Interviewer: The target is a redoxin family protein from Pasteurellaceae: MMKKIISLLIMMLSLNSYAQENSHLGHIPLKDLNQNQITLDKYQGKKIYIKAWASWCSICLAGLAEIEEISQKANNDIEIITIVSPGHKGEKTTNQFIEWYKGIESDYPNITVLLDEQGDFIKL

The starting nanobody, numbered sequentially along its chain, is: DVQLQASGGGSVQAGGSLRLSCVASQNLSRFYILGWYRQVPGSQRERVALIYSGGIIYAGSVEGRFTISRDNAKNSIYLQMNNLKPEDSAVYYCRAVGIRIYWGQGTQVTVSS

Co-folded model of the target and the binder:
């Protein structure tokens, strides 16, 4: 009897933690490439694909090229969001990343790049 | 501190071939992406072919006709261009992406019908 009650409580706590994590995701402070403040709540009601990457990650850059190729063939109901974390895990500073990315930006016209400058996204 | 020297352009009749070369002043292992771009006057540069750690990607318009390759011992990348068409006429640029982004000088390719 007590083991069944504990299992139900654990499952209910897990559901609450999951819901809190999803709610927290929408409030993470991000910036666009023009350094305007943004959160993922902007994309509420859309199907979104989210991928974290870094400028030093050659496999990630190959993945961006694949995603861009697929998105050129896809319908318009999926928003492709990629996130880098300037100043974290070896990534360039915000301004250095933006300058660097502008040099390859034309390769990825259908990819949105958002900046996790505070590092809150990469901690998830 | 990295220099890229592109060469091998020229004039050729449609159906012909050219081989472009790009020599880097540093080991190619320093770079995450190596590739070729082209630009027609009045347009933006467009991707032609890239070498990533995960493989090779071609623009659809050149796939099956162009081959990108590298020779690490010579610090060089190449673009073999076969079955050239007038729409392939452009200035071709090599690019290396690492901590910084480096561009070579252009080499002109002209394909006459």
């Amino acid at each position: 009897m007590m083991k069944k009650i504990i299992s139900l409580l654990i499952m209910m706590l897990s559901l609450n933690s999951y819901a809190q994590e999803n709610s927290h995701l929408g409030h993470i402070p991000l910036k666009d490439l023009n350094q305007n403040q943004i959160t993922l709540d902007k994309y509420q009601g859309k199907k979104i694909y989210i991928k974290a990457w870094a400028s030093w990650c050659s496999i990630c850059l190959a993945g961006l090229a694949e995603i861009e190729e697929i998105s050129q063939k896809a319908n318009n109901d999926i928003e492709i969001i990629t996130i880098v974390s300037p100043g974290h895990k070896g990534e360039k500073t915000t301004n250095q990343f933006i300058e660097w990315y502008k040099g390859i930006e034309s390769d990825y016209p259908n990819i949105t790049v958002l900046l996790d400058e505070q590092g809150d996204f990469i901690k998830l | 501190d990295v220099q890229l020297q592109a060469s091998g352009g020229g004039s050729v009749q449609a159906g012909g071939s050219l081989r472009l070369s790009c020599v880097a002043s540093q080991n190619l292992s320093r770079f995450y992406i190596l590739g070729w771009y082209r630009q027609v006057p009045g347009s933006q540069r467009e991707r032609v072919a890239l070498i990533y750690s995960g493989g090779i990607i071609y623009a659809g318009s050149v796939e099956g006709r162009f081959t990108i390759s590298r020779d690490n011992a010579k610090n060089s990348i190449y673009l073999q261009m076969n079955n050239l068409k007038p729409e392939d006429s452009a200035v071709y640029y090599c690019r290396a992406v690492g901590i910084r982004i480096y561009w070579g000088q252009g080499t002109q390719v002209t394909v006459s019908s």

Designer: Every structure and binding outcome here comes from computation, not experiment.

Interviewer: What does Arg95Ser do in the binder's CDR3?

Designer: Arg95 forms a salt bridge with the target's Asp107. With serine, predicted binding is far weaker, and no reliable pose emerges. A short, neutral side chain probably cannot replace that charge pairing.

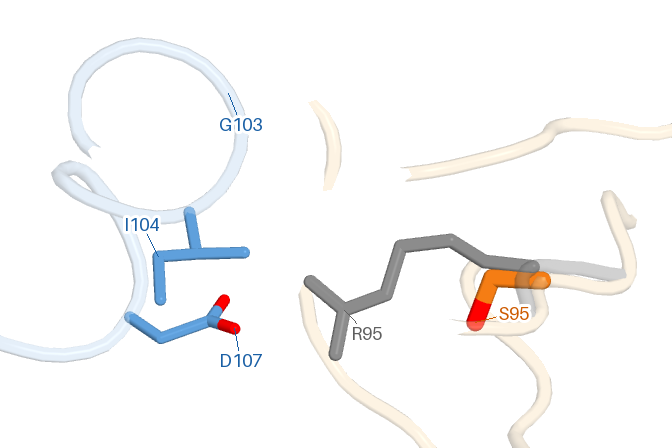
Arg95Ser overlaid on the earlier pose near Gly103, Ile104 and Asp107, with the old side chain gray, the new orange and target residues blue. The close-ups each come from a single predicted structure, whose polar contacts are dashed; only those that persist from model to model count as bonds in the text.

Interviewer: And a longer side chain, Arg95Tyr?

Designer: Giving up the same salt bridge is expected to hurt badly. The binder's placement becomes uncertain, suggesting that bulk and a hydroxyl are no substitute for positive charge.

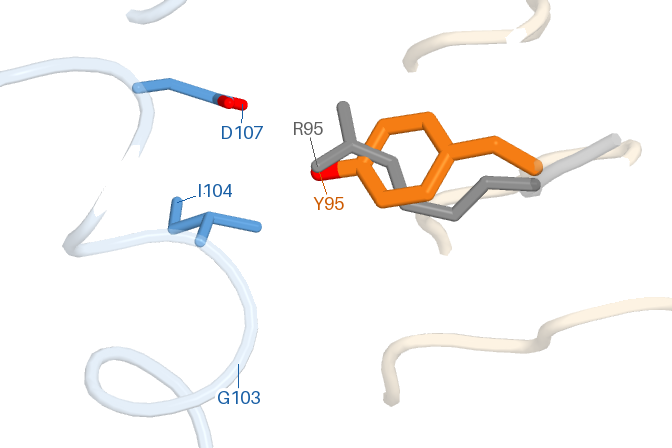
Arg95Tyr overlaid on the earlier pose near the target's Gly103, Ile104 and Asp107.

Interviewer: What about Tyr32Val in CDR1?

Designer: Tyr32 rests against the target's Trp56, Ser58 and Leu61. Predicted affinity falls with valine, and the binding geometry is unresolved. Valine may be too small to cover that patch.

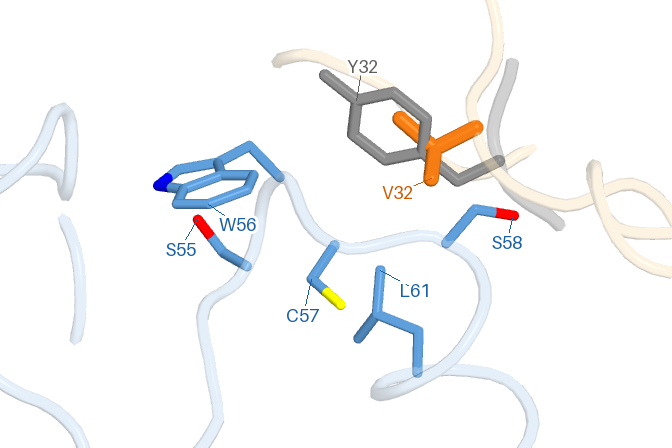
Tyr32Val with target residues Ser55, Trp56, Cys57, Ser58 and Leu61.

Interviewer: How does Arg100Ile fare in CDR3?

Designer: Arg100 only grazes the target's Trp100, yet the replacement is predicted to destabilize the complex severely. There is no dependable pose, and such a faint contact doesn't explain the loss.

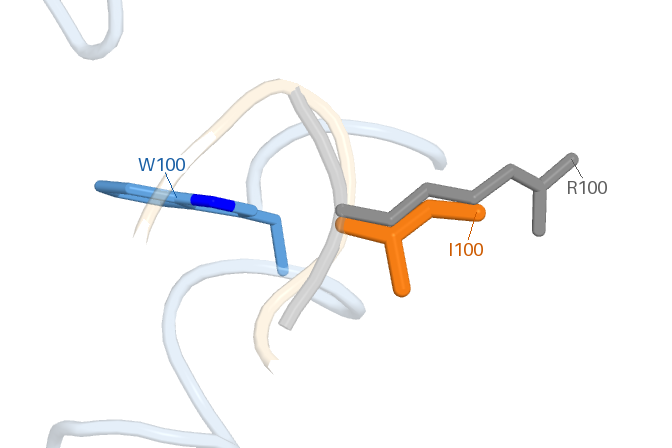
Arg100Ile beside the target's Trp100.

Interviewer: And next door, Ile101Pro?

Designer: Ile101 lies against Trp100, Gly103 and Ile104 on a target helix. Proline is predicted to be harmful, leaving the placement in doubt. It likely sacrifices hydrophobic contact while constraining the loop's backbone.

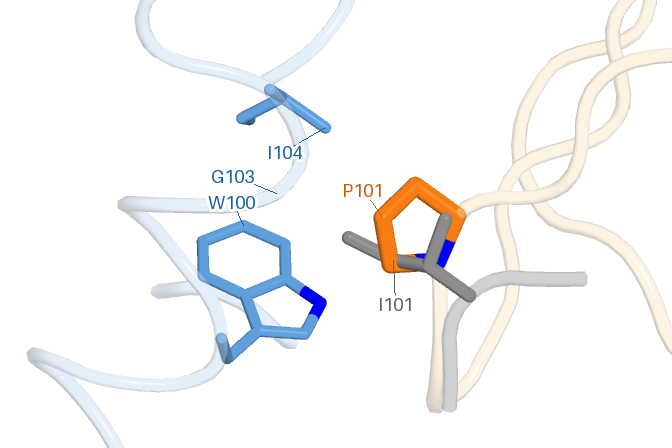
Ile101Pro with the target's Trp100, Gly103 and Ile104.

Interviewer: What happens with Tyr32His?

Designer: This exchanges the ring touching the target's Trp56, Ser58 and Leu61 for a smaller, more polar one. Predicted affinity falls sharply, with no trustworthy pose. Taken with valine, that suggests the patch needs tyrosine's broad surface.

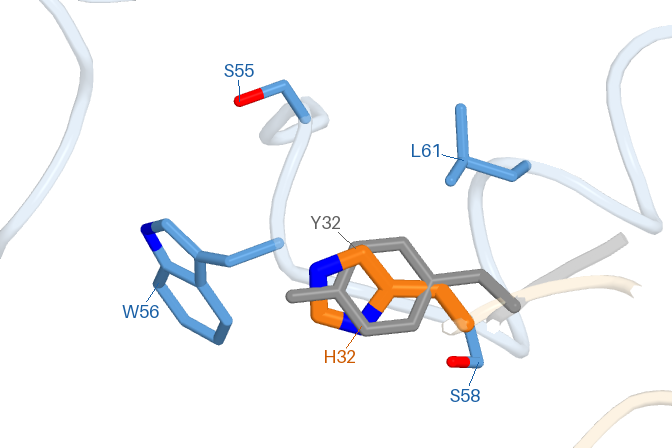
Tyr32His with target residues Ser55, Trp56, Ser58 and Leu61.

Interviewer: What about Tyr52Trp in CDR2?

Designer: Tyr52 contacts the target's Leu61, Ala62 and Ala65. With tryptophan, predicted binding is much stronger, so this variant becomes the template, the design that further replacements build on.

Trp52 sits against Ser58 and Ala62. The binder's Ile33 and Ile57 also gain contact with Ala62, and Tyr32 trades packing against Ser58 for a backbone hydrogen bond to it. Small target side chains leave room for a wide ring, which may seat both loops more snugly.

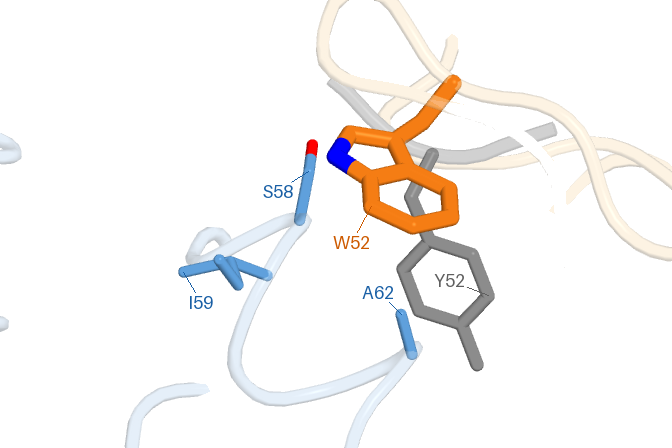
Tyr52Trp, with the old binder overlaid on the new pose, near the target's Ser58, Ile59 and Ala62.

Interviewer: On that template, what does Arg95Trp do?

Designer: It removes the arginine paired with the target's Asp107, and is expected to hurt greatly. No convincing pose appears. Three neutral replacements of different sizes now point to charge as the likely requirement.

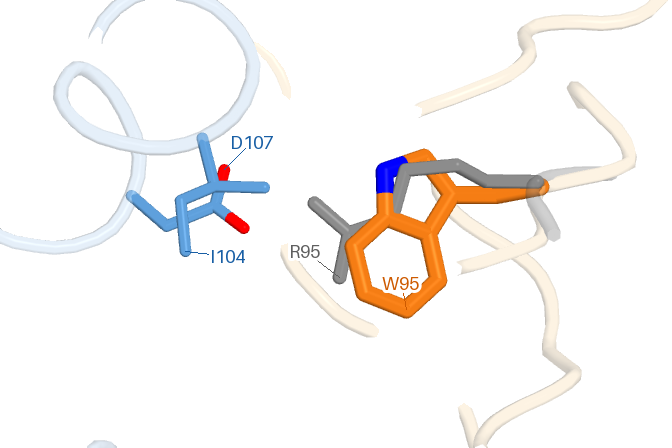
Arg95Trp overlaid on the earlier pose near the target's Ile104 and Asp107.

Interviewer: And Ile33Glu in CDR1?

Designer: Ile33 nestles against the target's Leu61 and Ala62. Glutamate is predicted to be very harmful, and the binder finds no clear position. Burying a charge against nonpolar side chains is probably too costly.

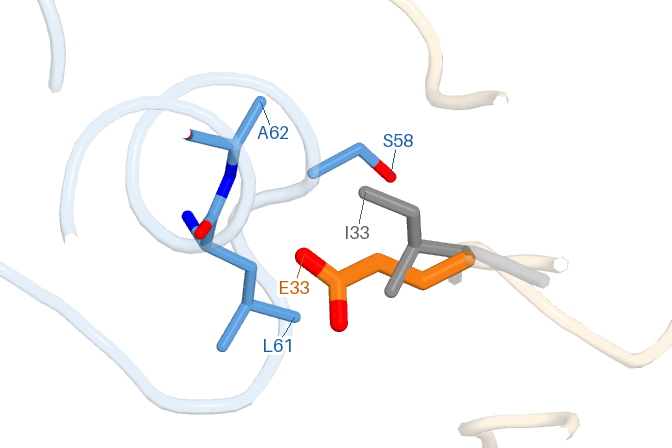
Ile33Glu overlaid on the earlier pose near the target's Ser58, Leu61 and Ala62.

Interviewer: What about Arg30Ser in the same loop?

Designer: Arg30 has no persistent contact with the target. Serine is predicted to stabilize the complex and joins Trp52 in the template. It makes no lasting contact either, so the contacts leave this gain unexplained.

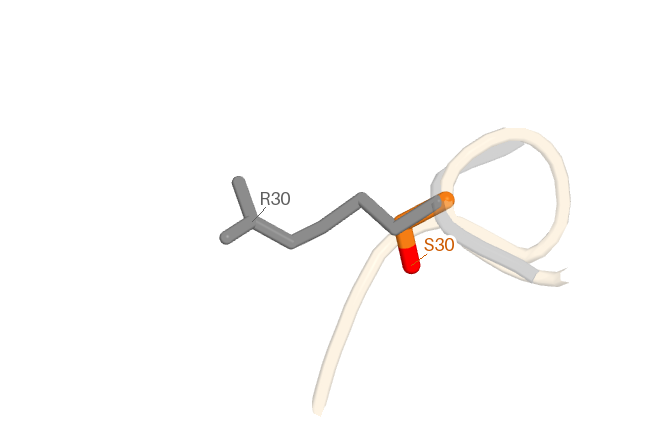
Arg30Ser, with no target residue close enough to be drawn.

Interviewer: How does Ile99Val fare in CDR3?

Designer: Ile99 makes a backbone hydrogen bond with the target's Lys92. Predicted affinity is essentially unchanged, and the template keeps isoleucine. Valine retains the bond, so the lost methylene group seems to contribute little.

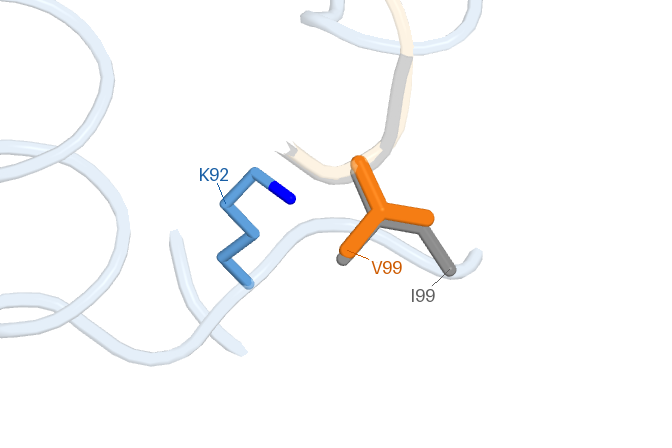
Ile99Val beside the target's Lys92.

Interviewer: And Ile57Glu in CDR2?

Designer: Ile57 leans on the target's Ala62. Predicted binding is far weaker with glutamate, and the pose is uncertain. Alanine offers a carboxylate no partner, and the target's nearby Glu66 may repel it.

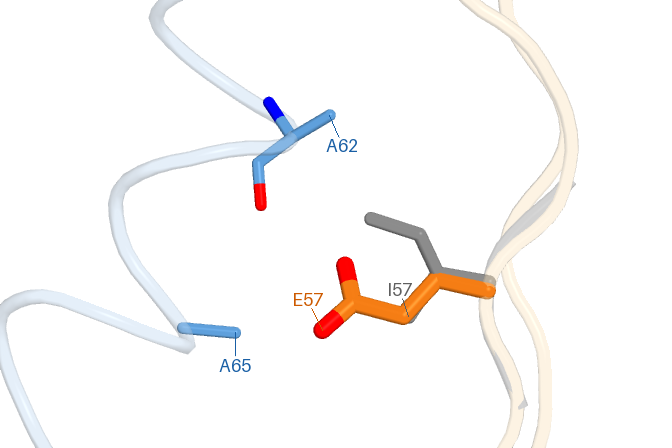
Ile57Glu overlaid on the earlier pose near the target's Ala62 and Ala65.

Interviewer: What does Ile99Asp do?

Designer: This puts an acid where isoleucine has its backbone bond to the target's Lys92. Predicted affinity rises, and Asp99 enters the template. The backbone bond persists. Attraction to the positive lysine could explain the gain, although no salt bridge appears in the model.

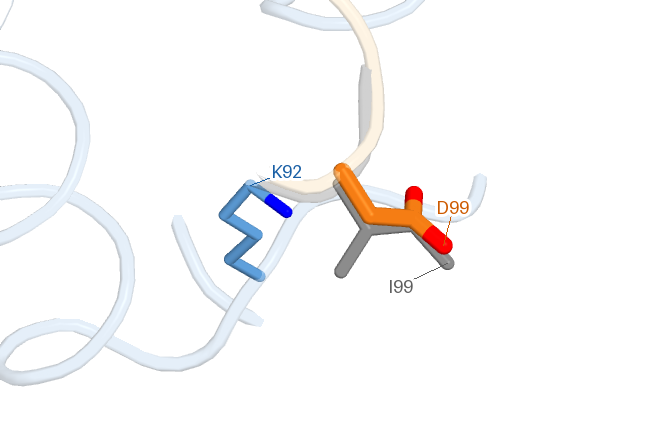
Ile99Asp beside the target's Lys92.

Interviewer: What about Tyr58Leu in CDR2?

Designer: Tyr58 just brushes the target's Glu69. Leucine is predicted to be harmless but no improvement, so tyrosine stays. The contact remains marginal, suggesting that little depends on this ring.

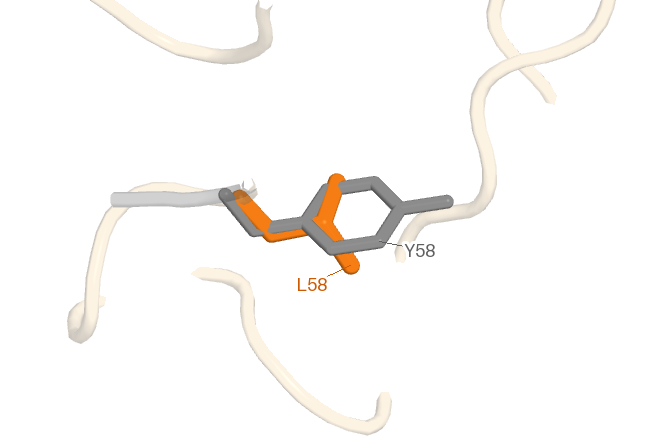
Tyr58Leu, with no target residue close enough to be drawn.

Interviewer: And Trp52Asn?

Designer: In the current template, Trp52 covers the target's Ser58, Ile59 and Ala62. Asparagine is predicted to destabilize the complex greatly. It reaches only Ala62, and the binder shifts.

The binder's Ile33 loses Leu61, while Tyr32 loses Ser55 and its backbone bond to Ser58. Tyr32 now presses on Ser58 and Leu61, and Tyr37 on Asp107, apparently without compensating. The large ring seems to hold its neighbors in place.

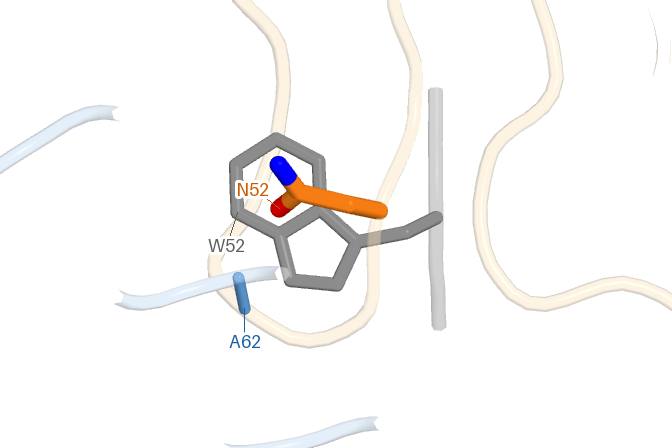
Trp52Asn, with the old binder overlaid on the new pose, near the target's Ala62.

Interviewer: What happens with Arg100Leu?

Designer: Arg100 still only skims the target's Trp100. Predicted binding is about the same with leucine, which touches it just as lightly, and the template keeps arginine. The positive charge thus looks dispensable here. Isoleucine's earlier penalty might reflect its branching near the backbone, but the template has also changed since then.

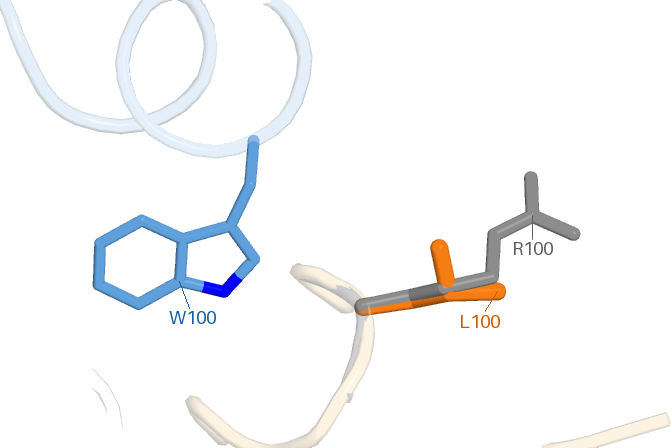
Arg100Leu beside the target's Trp100.

Interviewer: How about Leu50Tyr in CDR2?

Designer: Leu50 makes slight contact with the target's Ala65. Tyrosine is expected to hurt. It meets Ala62 and hydrogen-bonds to the target's Tyr108, while the binder's Tyr32 and Tyr37 gain packing against Leu61 and Asp107, respectively.

However, the target's Glu69 loses its salt bridge with Arg47 and its backbone bond with Gly60, and Glu66 loses contact with Ile57. The bulkier ring may pry that edge open, costing more than it adds.

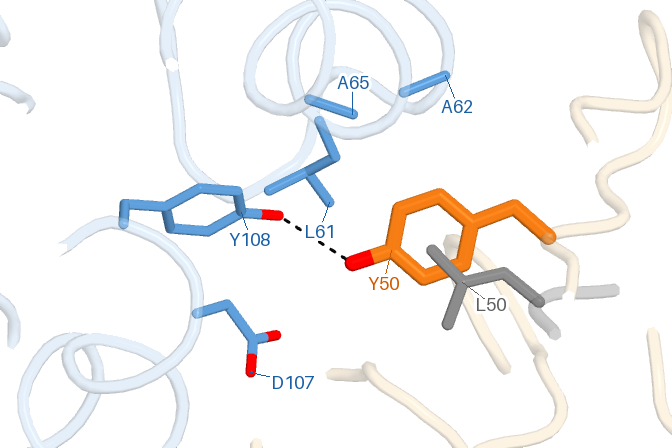
Leu50Tyr with target residues Leu61, Ala62, Ala65, Asp107 and Tyr108.

Interviewer: And Leu50Arg?

Designer: Here the leucine beside the target's Ala65 gives way to a long, charged side chain. Predicted affinity falls steeply, and no pose can be trusted. Space is probably limited, as with tyrosine, and burying a charge may add to the cost.

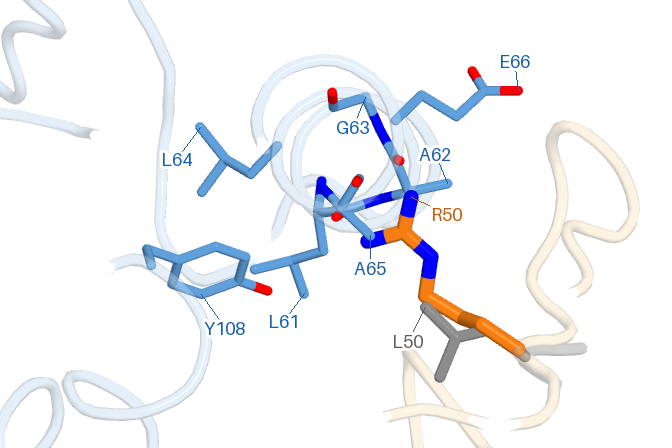
Leu50Arg overlaid on the earlier pose near the target's Leu61 through Glu66 and Tyr108.

Interviewer: Which design comes out best overall?

Designer: The template carrying Arg30Ser, Tyr52Trp and Ile99Asp. Its predicted binding is far stronger than the starting nanobody's, and its interface is modelled with confidence. Its sequence is: DVQLQASGGGSVQAGGSLRLSCVASQNLSSFYILGWYRQVPGSQRERVALIWSGGIIYAGSVEGRFTISRDNAKNSIYLQMNNLKPEDSAVYYCRAVGDRIYWGQGTQVTVSS

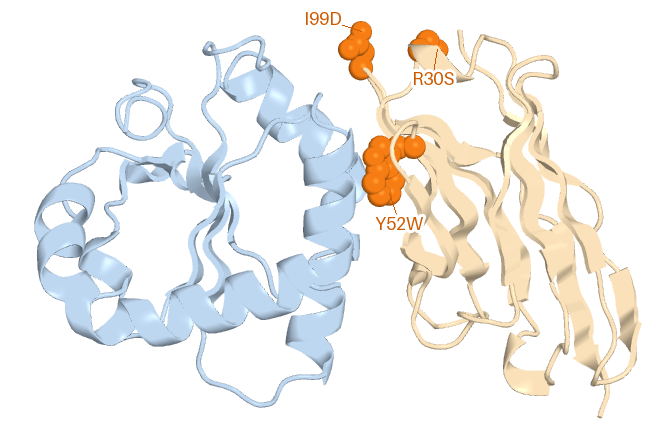
The final complex, with the target pale blue, the binder pale orange and side chains that differ from the start as orange spheres.

Interviewer: What does this target want from a binder?

Designer: The predictions favor large aromatic and hydrophobic side chains over the target's stretch from Ser55 to Ala62: tyrosine at binder position 32, tryptophan at 52, and isoleucine at 33 and 57. A second nonpolar patch, around the target's Trp100 and Ile104, takes the binder's Val97 and Ile101.

They also favor complementary charges, above all Arg95 against the target's Asp107, supported by a hydrogen bond from the binder's Tyr37. Framework Arg47 pairs with the target's Glu69, and aspartate suits position 99 near Lys92. Serine is preferred to arginine at 30, while 58 and 100 tolerate leucine.

The predictions argue against neutral residues at 95, smaller ones at 32 or 52, glutamate at 33 or 57, proline at 101 and possibly isoleucine at 100. They also discourage anything larger than leucine at 50, where even a new hydrogen bond comes at the expense of existing contacts.